The target is a cupin domain-containing protein from unclassified Candidatus Rokubacteria, possibly a single domain of it.

Target sequence: MRIRVKDHAKLQPDKMAKIALATTARAQLDLYCVAPGQDQKPHTHEDQDKFYVVLEGRGRFRLGAVEHILDVGDALVAPAGVEHGLVNDGAAPLLVLVVVTPPPPHA

Starting minibinder sequence: HESESSFSDEDLRAMIAMIEQALRILRENLRRGAGGFSPEERRQIEALIAILEDLRAWLERERRRLQQ

Predicted structure:
Amino acid sequence: MRIRVKDHAKLQPDKMAKIALATTARAQLDLYCVAPGQDQKPHTHEDQDKFYVVLEGRGRFRLGAVEHILDVGDALVAPAGVEHGLVNDGAAPLLVLVVVTPPPPHA
Amino acid sequence: HESESSFSDEDLRAMIAMIEQALRILRENLRRGAGGFSPEERRQIEALIAILEDLRAWLERERRRLQQ
């Protein structure tokens, strides 16, 4: 039996959903659930690398001054110190597995 | 906010499936990667694969704990 990622995604009407899946000593794992028109505004992590793996849909990802169009089967590395963000300017949900390493400090 | 809530078996299975899908994607990208990755990008993808394998193993241990 195959489990579909979208059956476990949680879209929010007002903003992108960021679902914490796991945190270990080595990394934090999140699922970003991005409805059409939603975004994560550009930002920078000074001490952490971020990895994007697109599990469903298609999105426009900014890495520094460059934009990448990613769809299912694509990945992108946002190294520490590099500004990054994303937007779903399409018509279908965008589901992205996100790994941040090392994990951010607890709030 | 950190979440320390216990996950159901269904939640853990879904997370493991997402990680397995990501691993398939990354491994396929490395196989096809002629002309596609710099040496640094390849090293970063390999490091990500190692992290995801560790996370999957951690989640599998949690799932076995719930089966006891």
């Amino acid at each position: 039996m195959r489990i579909r990622v979208k059956d476990h995604a949680k879209l929010q009407p007002d903003k992108m959903a960021k679902i914490a899946l796991a945190t270990t000593a080595r990394a934090q794992l999140d699922l970003y659930c991005v409805a059409p028109g939603q975004d994560q505004k550009p930002h920078t992590h000074e001490d952490q690398d971020k990895f994007y793996v697109v599990l469903e849909g298609r999105g426009r990802f900014r890495l520094g001054a460059v934009e990448h169009i990613l769809d299912v089967g694509d990945a992108l590395v946002a190294p520490a110190g590099v500004e990054h963000g994303l937007v779903n300017d399409g018509a279908a949900p965008l589901l992205v597995l996100v790994v941040v390493t090392p994990p951010p400090p607890h709030a | 906010h950190e979440s320390e809530s216990s996950f159901s078996d269904e939640d853990l299975r879904a997370m493991i499936a997402m990680i397995e899908q990501a691993l398939r994607i990354l491994r396929e990208n490395l196989r096809r990667g002629a002309g596609g990755f710099s040496p640094e990008e390849r090293r970063q993808i390999e490091a990500l694969i190692a992290i995801l394998e560790d996370l999957r193993a951690w989640l599998e241990r949690e799932r076995r704990r719930l089966q006891q």

All structures and changes in binding described here come from a computational model's assessment of each variant's interface, and none is measured.

## Candidate 1

Met18→Leu alters a residue in the binder's first helix that lies against target Val5, Leu31 and Leu55. The mutation is computed to be unfavorable and is dropped. The model cannot place this variant reliably, so its contacts are unknown. Branched leucine may fit this hydrophobic patch less well than the longer, flexible methionine.

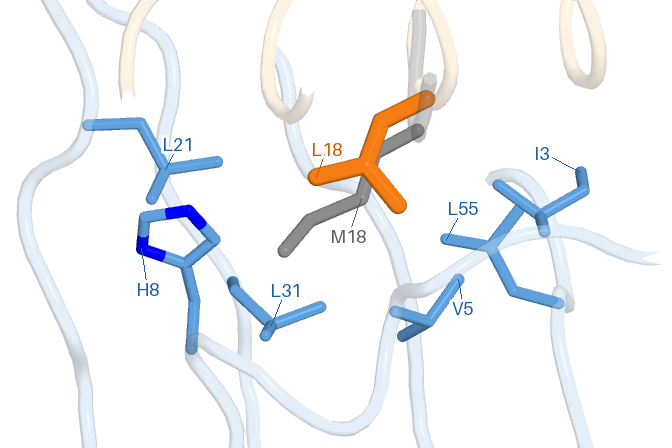
Met18→Leu near target Val5, Leu31 and Leu55, with the old side chain in gray, the new one in orange and target residues in blue. These views use one predicted model apiece and draw its polar contacts as dashes; the text counts only contacts that most of the models share.

## Candidate 2

Leu55→Phe replaces a residue in the binder's second helix that touches target Leu29. The modelled interface improves, and this candidate becomes the current lead. Phenylalanine keeps that contact and also reaches target Ala22, suggesting that the broader ring covers more of the nonpolar strand surface.

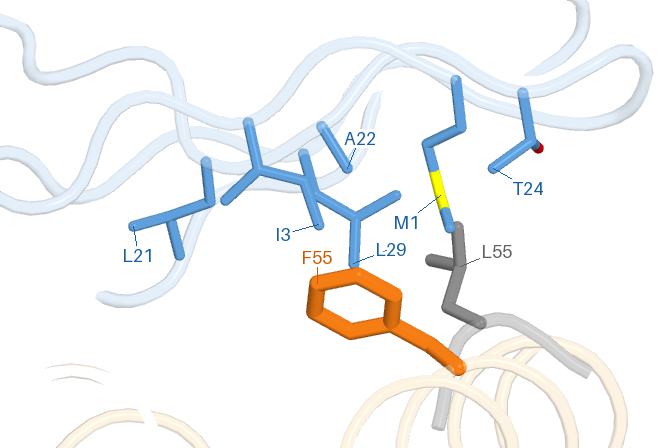
Leu55→Phe beside target Ala22, Thr24 and Leu29.

## Candidate 3

Trp58→Leu removes a bulky second-helix side chain that has no persistent contact with the target. The modelled interface improves greatly, and the mutation is carried forward. Leucine only grazes target Thr23 and Thr24, but binder Phe55 now meets Thr23. The smaller residue may let the helix settle against the strand, so the benefit is probably indirect.

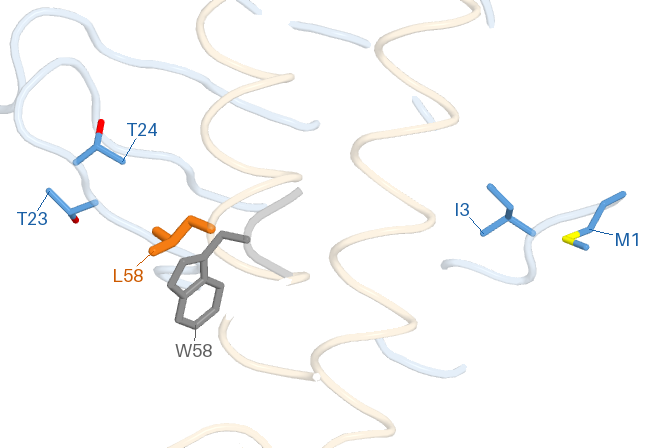
Trp58→Leu near target Thr23 and Thr24.

## Candidate 4

This candidate combines Glu2→Pro/Ala14→Glu/Ala50→Ser/Asp54→Glu. In the current lead, binder Glu2 sits in a loop without lasting target contact, and Ala14 touches target His8. Binder Ala50 brushes target Arg26, with which Asp54 forms a salt bridge.

The combination is computed to be favorable and becomes the current lead. Glu14 forms a salt bridge with target Arg4, and Ser50 hydrogen-bonds to target Arg26. Glu54 preserves the bridge to Arg26 while reaching target Thr24, and Pro2 stays out of the interface. Better pairing with the arginines is a plausible cause, although no single mutation can be credited.

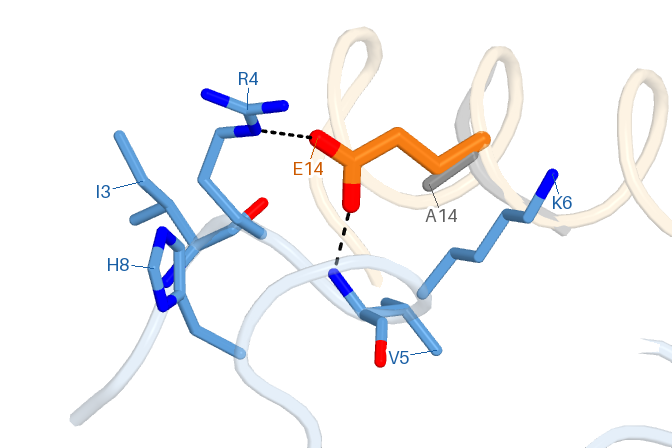
Ala14→Glu near target Arg4, Lys6 and His8.

## Candidate 5

Glu14→Gln/Ile25→Met/Glu54→Phe/Leu59→Ile changes both helices. Binder Glu14 and Glu54 pair with target Arg4 and Arg26, Ile25 rests on target Val53 and Gly73, and Leu59 skims target Ala22.

The modelled interface deteriorates sharply, and the set is discarded. Gln14 touches target Val5 and bonds to the Lys6 backbone, while Phe54 retains only target Thr24. Met25 shifts from target Val53 toward Val72, and Ile59 disengages. Binder Gln21 and Ile51 also lose their packing against target Leu55 and Thr101, respectively. Removing the salt bridges probably contributes, but the effects cannot be separated.

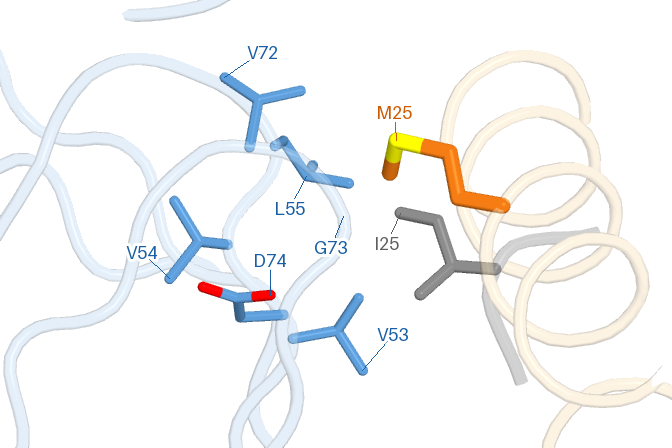
Ile25→Met near target Val53, Val72 and Gly73.

## Candidate 6

In Glu4→Leu/Ile19→Val/Leu23→Ile/Gln44→Met, binder Glu4 and Leu23 start without stable target contacts, whereas Ile19 touches target Leu29 and Gln44 touches target Val77.

The modelled interface is essentially unchanged, so the current lead stands. Met44 adds target Phe51, and binder Met18 gains target Ile3. Leu4 grazes target Leu21 and Ala22, Val19 only lightly meets target Leu29 and Leu97, and Ile23 remains uninvolved. Small gains and losses in packing may cancel.

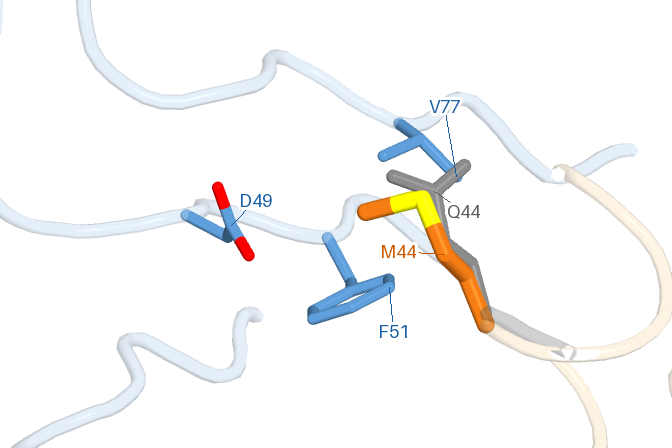
Gln44→Met beside target Asp49, Phe51 and Val77.

## Candidate 7

Glu40→Arg reverses the charge of a second-helix binder residue that does not engage the target. The mutation is computed to be neutral and is not kept. Arginine finds no partner either, which probably explains why the charge matters little.

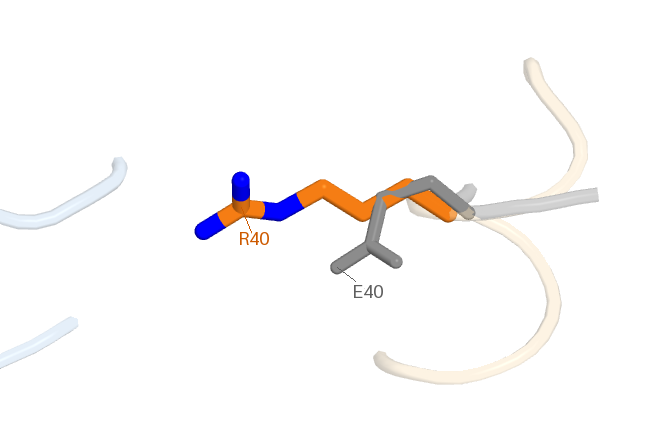
Glu40→Arg, with no target residue close enough to draw.

## Candidate 8

Gln21→Leu replaces a first-helix binder residue that both leans on target Leu55 and hydrogen-bonds to its backbone. The modelled interface deteriorates, and glutamine stays. Leucine preserves the packing but has no side-chain amide to make the bond. This site at the strand's edge appears to need a polar group as well as surface contact.

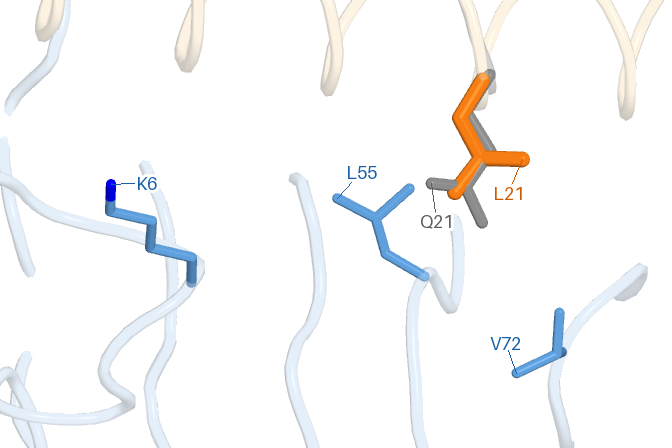
Gln21→Leu near target Lys6, Leu55 and Val72.

## Candidate 9

The mutations are Phe7→Asn/Asn29→Met/Gln44→Met/Leu48→Val. Beforehand, binder Phe7 touches target Leu21, and Asn29 bonds to the backbone of target Gly73. Binder Gln44 meets target Val77, while Leu48 spans target Phe51 and Val99.

The computed effect is negligible, and none is adopted. Asn7 leaves the target, and Met29 trades the hydrogen bond for contact with target Ala75. Met44 adds target Phe51 and Pro79. Val48 keeps only target Phe51, with binder Leu52 taking over at Val99. The new hydrophobic contacts may simply offset those given up.

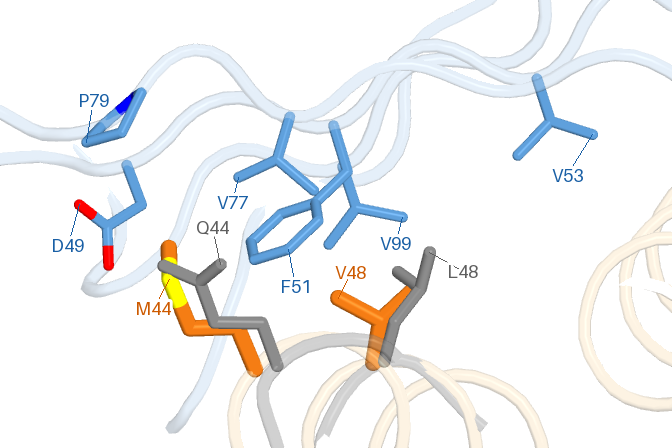
Gln44→Met/Leu48→Val near target Phe51, Val77, Pro79 and Val99.

## Candidate 10

Asp9→Ile changes a first-helix binder residue that lies outside the interface. The prediction shows no appreciable change, and the current lead is retained. Isoleucine also stays clear of the target, so its hydrophobic surface presumably goes unused. A hydrogen bond appears between binder Glu14 and the target Lys6 backbone, without evident benefit.

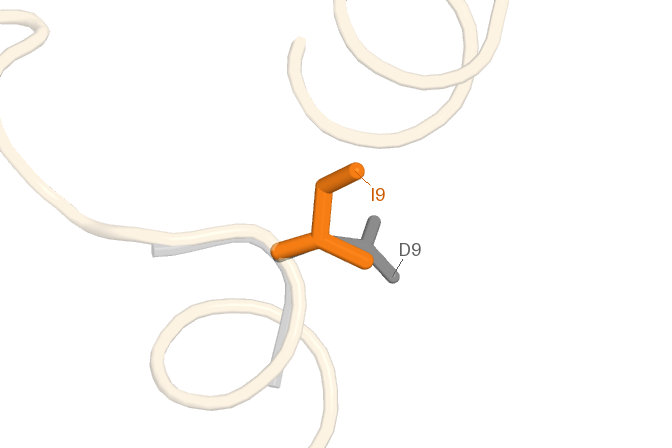
Asp9→Ile, with no target residue near enough to show.

## Candidate 11

Ile19→Val, now on its own, shortens the binder side chain that rests against target Leu29. The modelled interface holds about level, and the mutation is not carried forward. Valine makes only glancing contact with target Leu29 and Leu97, suggesting that close packing here is not essential.

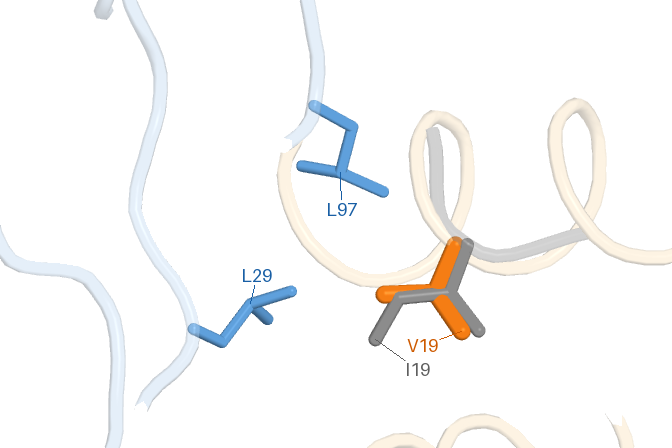
Ile19→Val beside target Leu29 and Leu97.

## Candidate 12

This candidate carries Glu14→Gln/Ile19→Trp/Gln21→Leu/Phe55→Val. In the current lead, binder Glu14 pairs with target Arg4, Ile19 touches target Leu29, and Gln21 bonds to the target Leu55 backbone. Binder Phe55 by now covers target Ala22, Thr23, Thr24, Ala27, Gln28 and Leu29.

The set is computed to be strongly unfavorable and is rejected. Gln14 touches target His8 and forms no salt bridge, Leu21 loses the backbone bond, and Val55 barely reaches the surface that the ring covered. Binder Ala22, Ile51 and Glu54 also lose packing. New contacts, including Trp19 with target Leu21 and binder Gln44 with target Asp49, evidently do not compensate. Candidates 2 and 8 point to binder positions 55 and 21 as likely contributors.

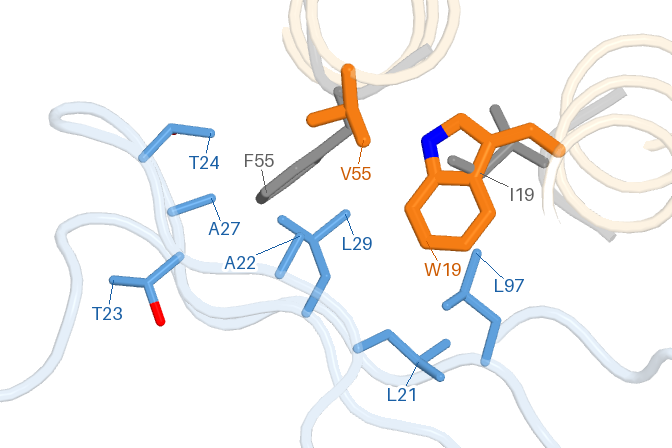
Phe55→Val/Ile19→Trp near target Leu21, Ala22, Thr24 and Leu29.

## Candidate 13

Glu4→Phe/Phe7→Met/Met15→Asn/Met18→Gln alters the binder's opening loop and first helix. Glu4 has no regular partner, Phe7 and Met15 lie against target Leu21, and Met18 contacts target Val5, Leu31 and Leu55.

The modelled interface deteriorates markedly, leaving the current lead in place. Phe4 and Met7 only brush the area around target Leu21, Asn15 still touches that residue, and Gln18 keeps just target Leu55. Polar amides are probably poor substitutes for methionine on this leucine-rich surface, though the loop mutations may share responsibility.

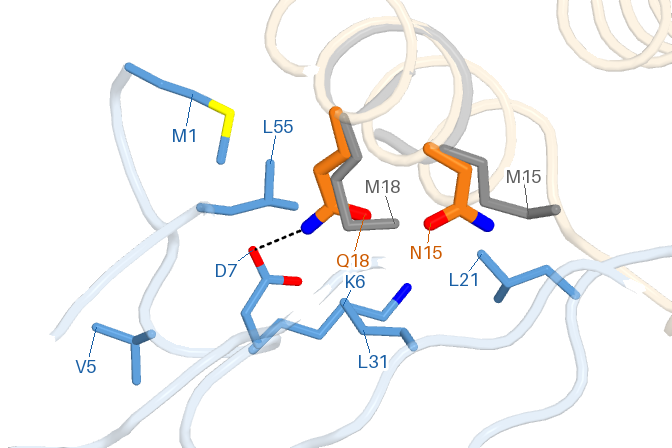
Met18→Gln/Met15→Asn near target Val5, Leu21, Leu31 and Leu55.

## Candidate 14

In Phe7→Tyr/Leu26→Ala/Asn29→Met/Leu48→Ala, the original binder Phe7 touches target Leu21, and Leu26 touches target Val53. Binder Asn29 bonds to the target Gly73 backbone, and Leu48 meets target Phe51 and Val99.

The modelled interface improves, and this becomes the current lead. Tyr7 hydrogen-bonds to the backbone of target Leu21. Ala26, Met29, Ala48 and the unchanged binder Ile45 gather around target Phe51, with Met29 also reaching target Ala75. Binder Ile25 gains target Asp74 and Gln44 bonds to target Asp49, while Glu54 loses target Thr24. Trimming the leucines may give the Phe51 ring room between the helices, but no mutation is tested separately.

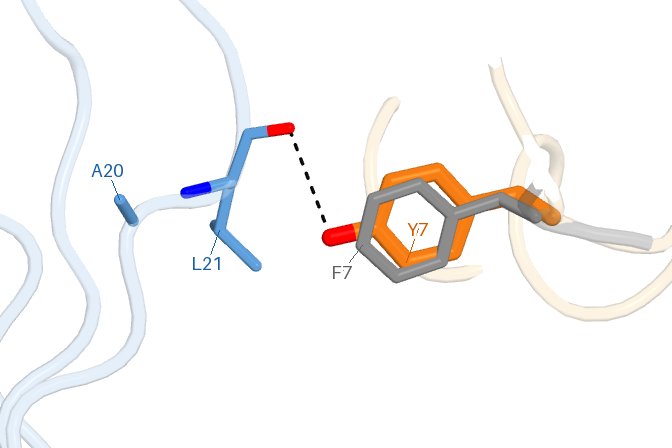
Phe7→Tyr beside target Ala20 and Leu21.

## Candidate 15

Glu54→Arg reverses the charge of the binder residue that forms a salt bridge with target Arg26. The mutation is computed to be highly unfavorable and is dropped. No dependable binding geometry emerges, so new contacts cannot be assigned. Replacing an attractive pair with facing positive charges is the likely cause, consistent with candidate 5, which also lacks this acid.

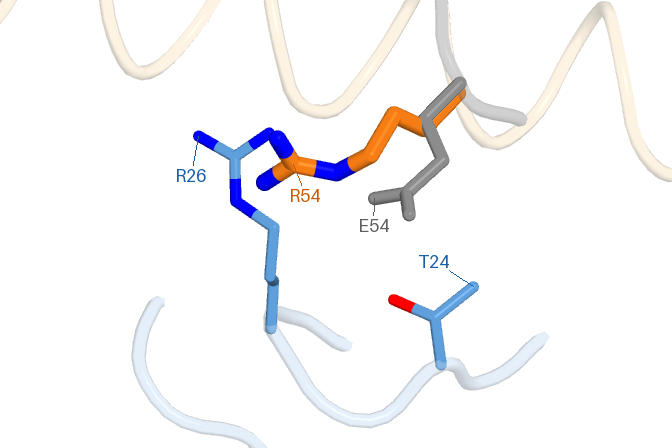
Glu54→Arg near target Thr24 and Arg26, with the variant superimposed on the current lead's pose.

## Candidate 16

Gln44→Met replaces a binder residue that now hydrogen-bonds to target Asp49 and touches Val77. The modelled interface is much the same, and glutamine is kept. Methionine lies against target Asp49, Val77 and Pro79, so added packing may balance the lost bond.

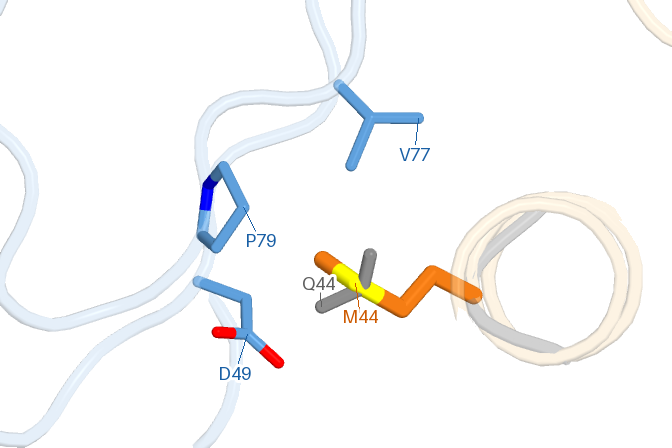
Gln44→Met beside target Asp49, Val77 and Pro79.

## Candidate 17

Glu40→Arg is tried on the current lead, where binder Glu40 still has no target partner. It is again computed to be neutral and is not adopted. Arginine remains outside the interface, and binder Ile45 loses contact with target Phe51 at no evident cost.

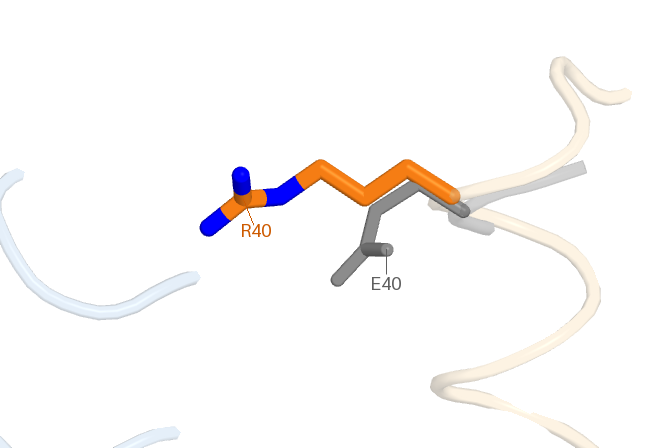
Glu40→Arg, with no target residue within drawing range.

## The final design and what the target favors

The best design overall is candidate 14, which also carries the mutations of candidates 2, 3 and 4. Its interface is predicted with confidence and is computed to be far more favorable than that of the starting design.

Final sequence: HPSESSYSDEDLREMIAMIEQALRIAREMLRRGAGGFSPEERRQIEAAISILEEFRALLERERRRLQQ

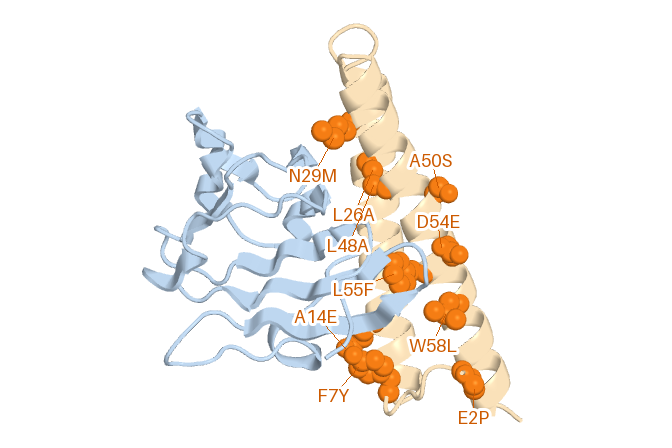
The final complex, with the target in pale blue, the binder in pale orange and side chains that differ from the start as orange spheres.

The predictions favor a binder that lays hydrophobic side chains across the target's strands. The clearest cases are an aromatic ring at binder position 55, over target Ala22 to Thr24 and Ala27 to Leu29, and methionine at 18, against target Leu31 and Leu55. Binder Met15, Ile19, Ala22, Ile25, Ile51 and Leu52 extend this surface. Around target Phe51, alanines at binder positions 26 and 48 with methionine at 29 are favored, though only as a group together with Tyr7. At binder position 58, leucine is strongly preferred to tryptophan.

The favored polar anchors are an acid at binder position 54 for target Arg26 and glutamine at 21 for the target Leu55 backbone. Hydrogen bonds from binder Ser50 and Tyr7 may help, while the bridge from Glu14 to target Arg4 is not among the final design's stable contacts. Binder positions 9 and 40 tolerate the changes tried, as do valine at 19 and methionine at 44.

The predictions argue against a positive charge facing target Arg26 and against leucine at binder position 18 or 21. On evidence from combined mutations only, they also disfavor polar residues at 15 and 18 and a small side chain at 55.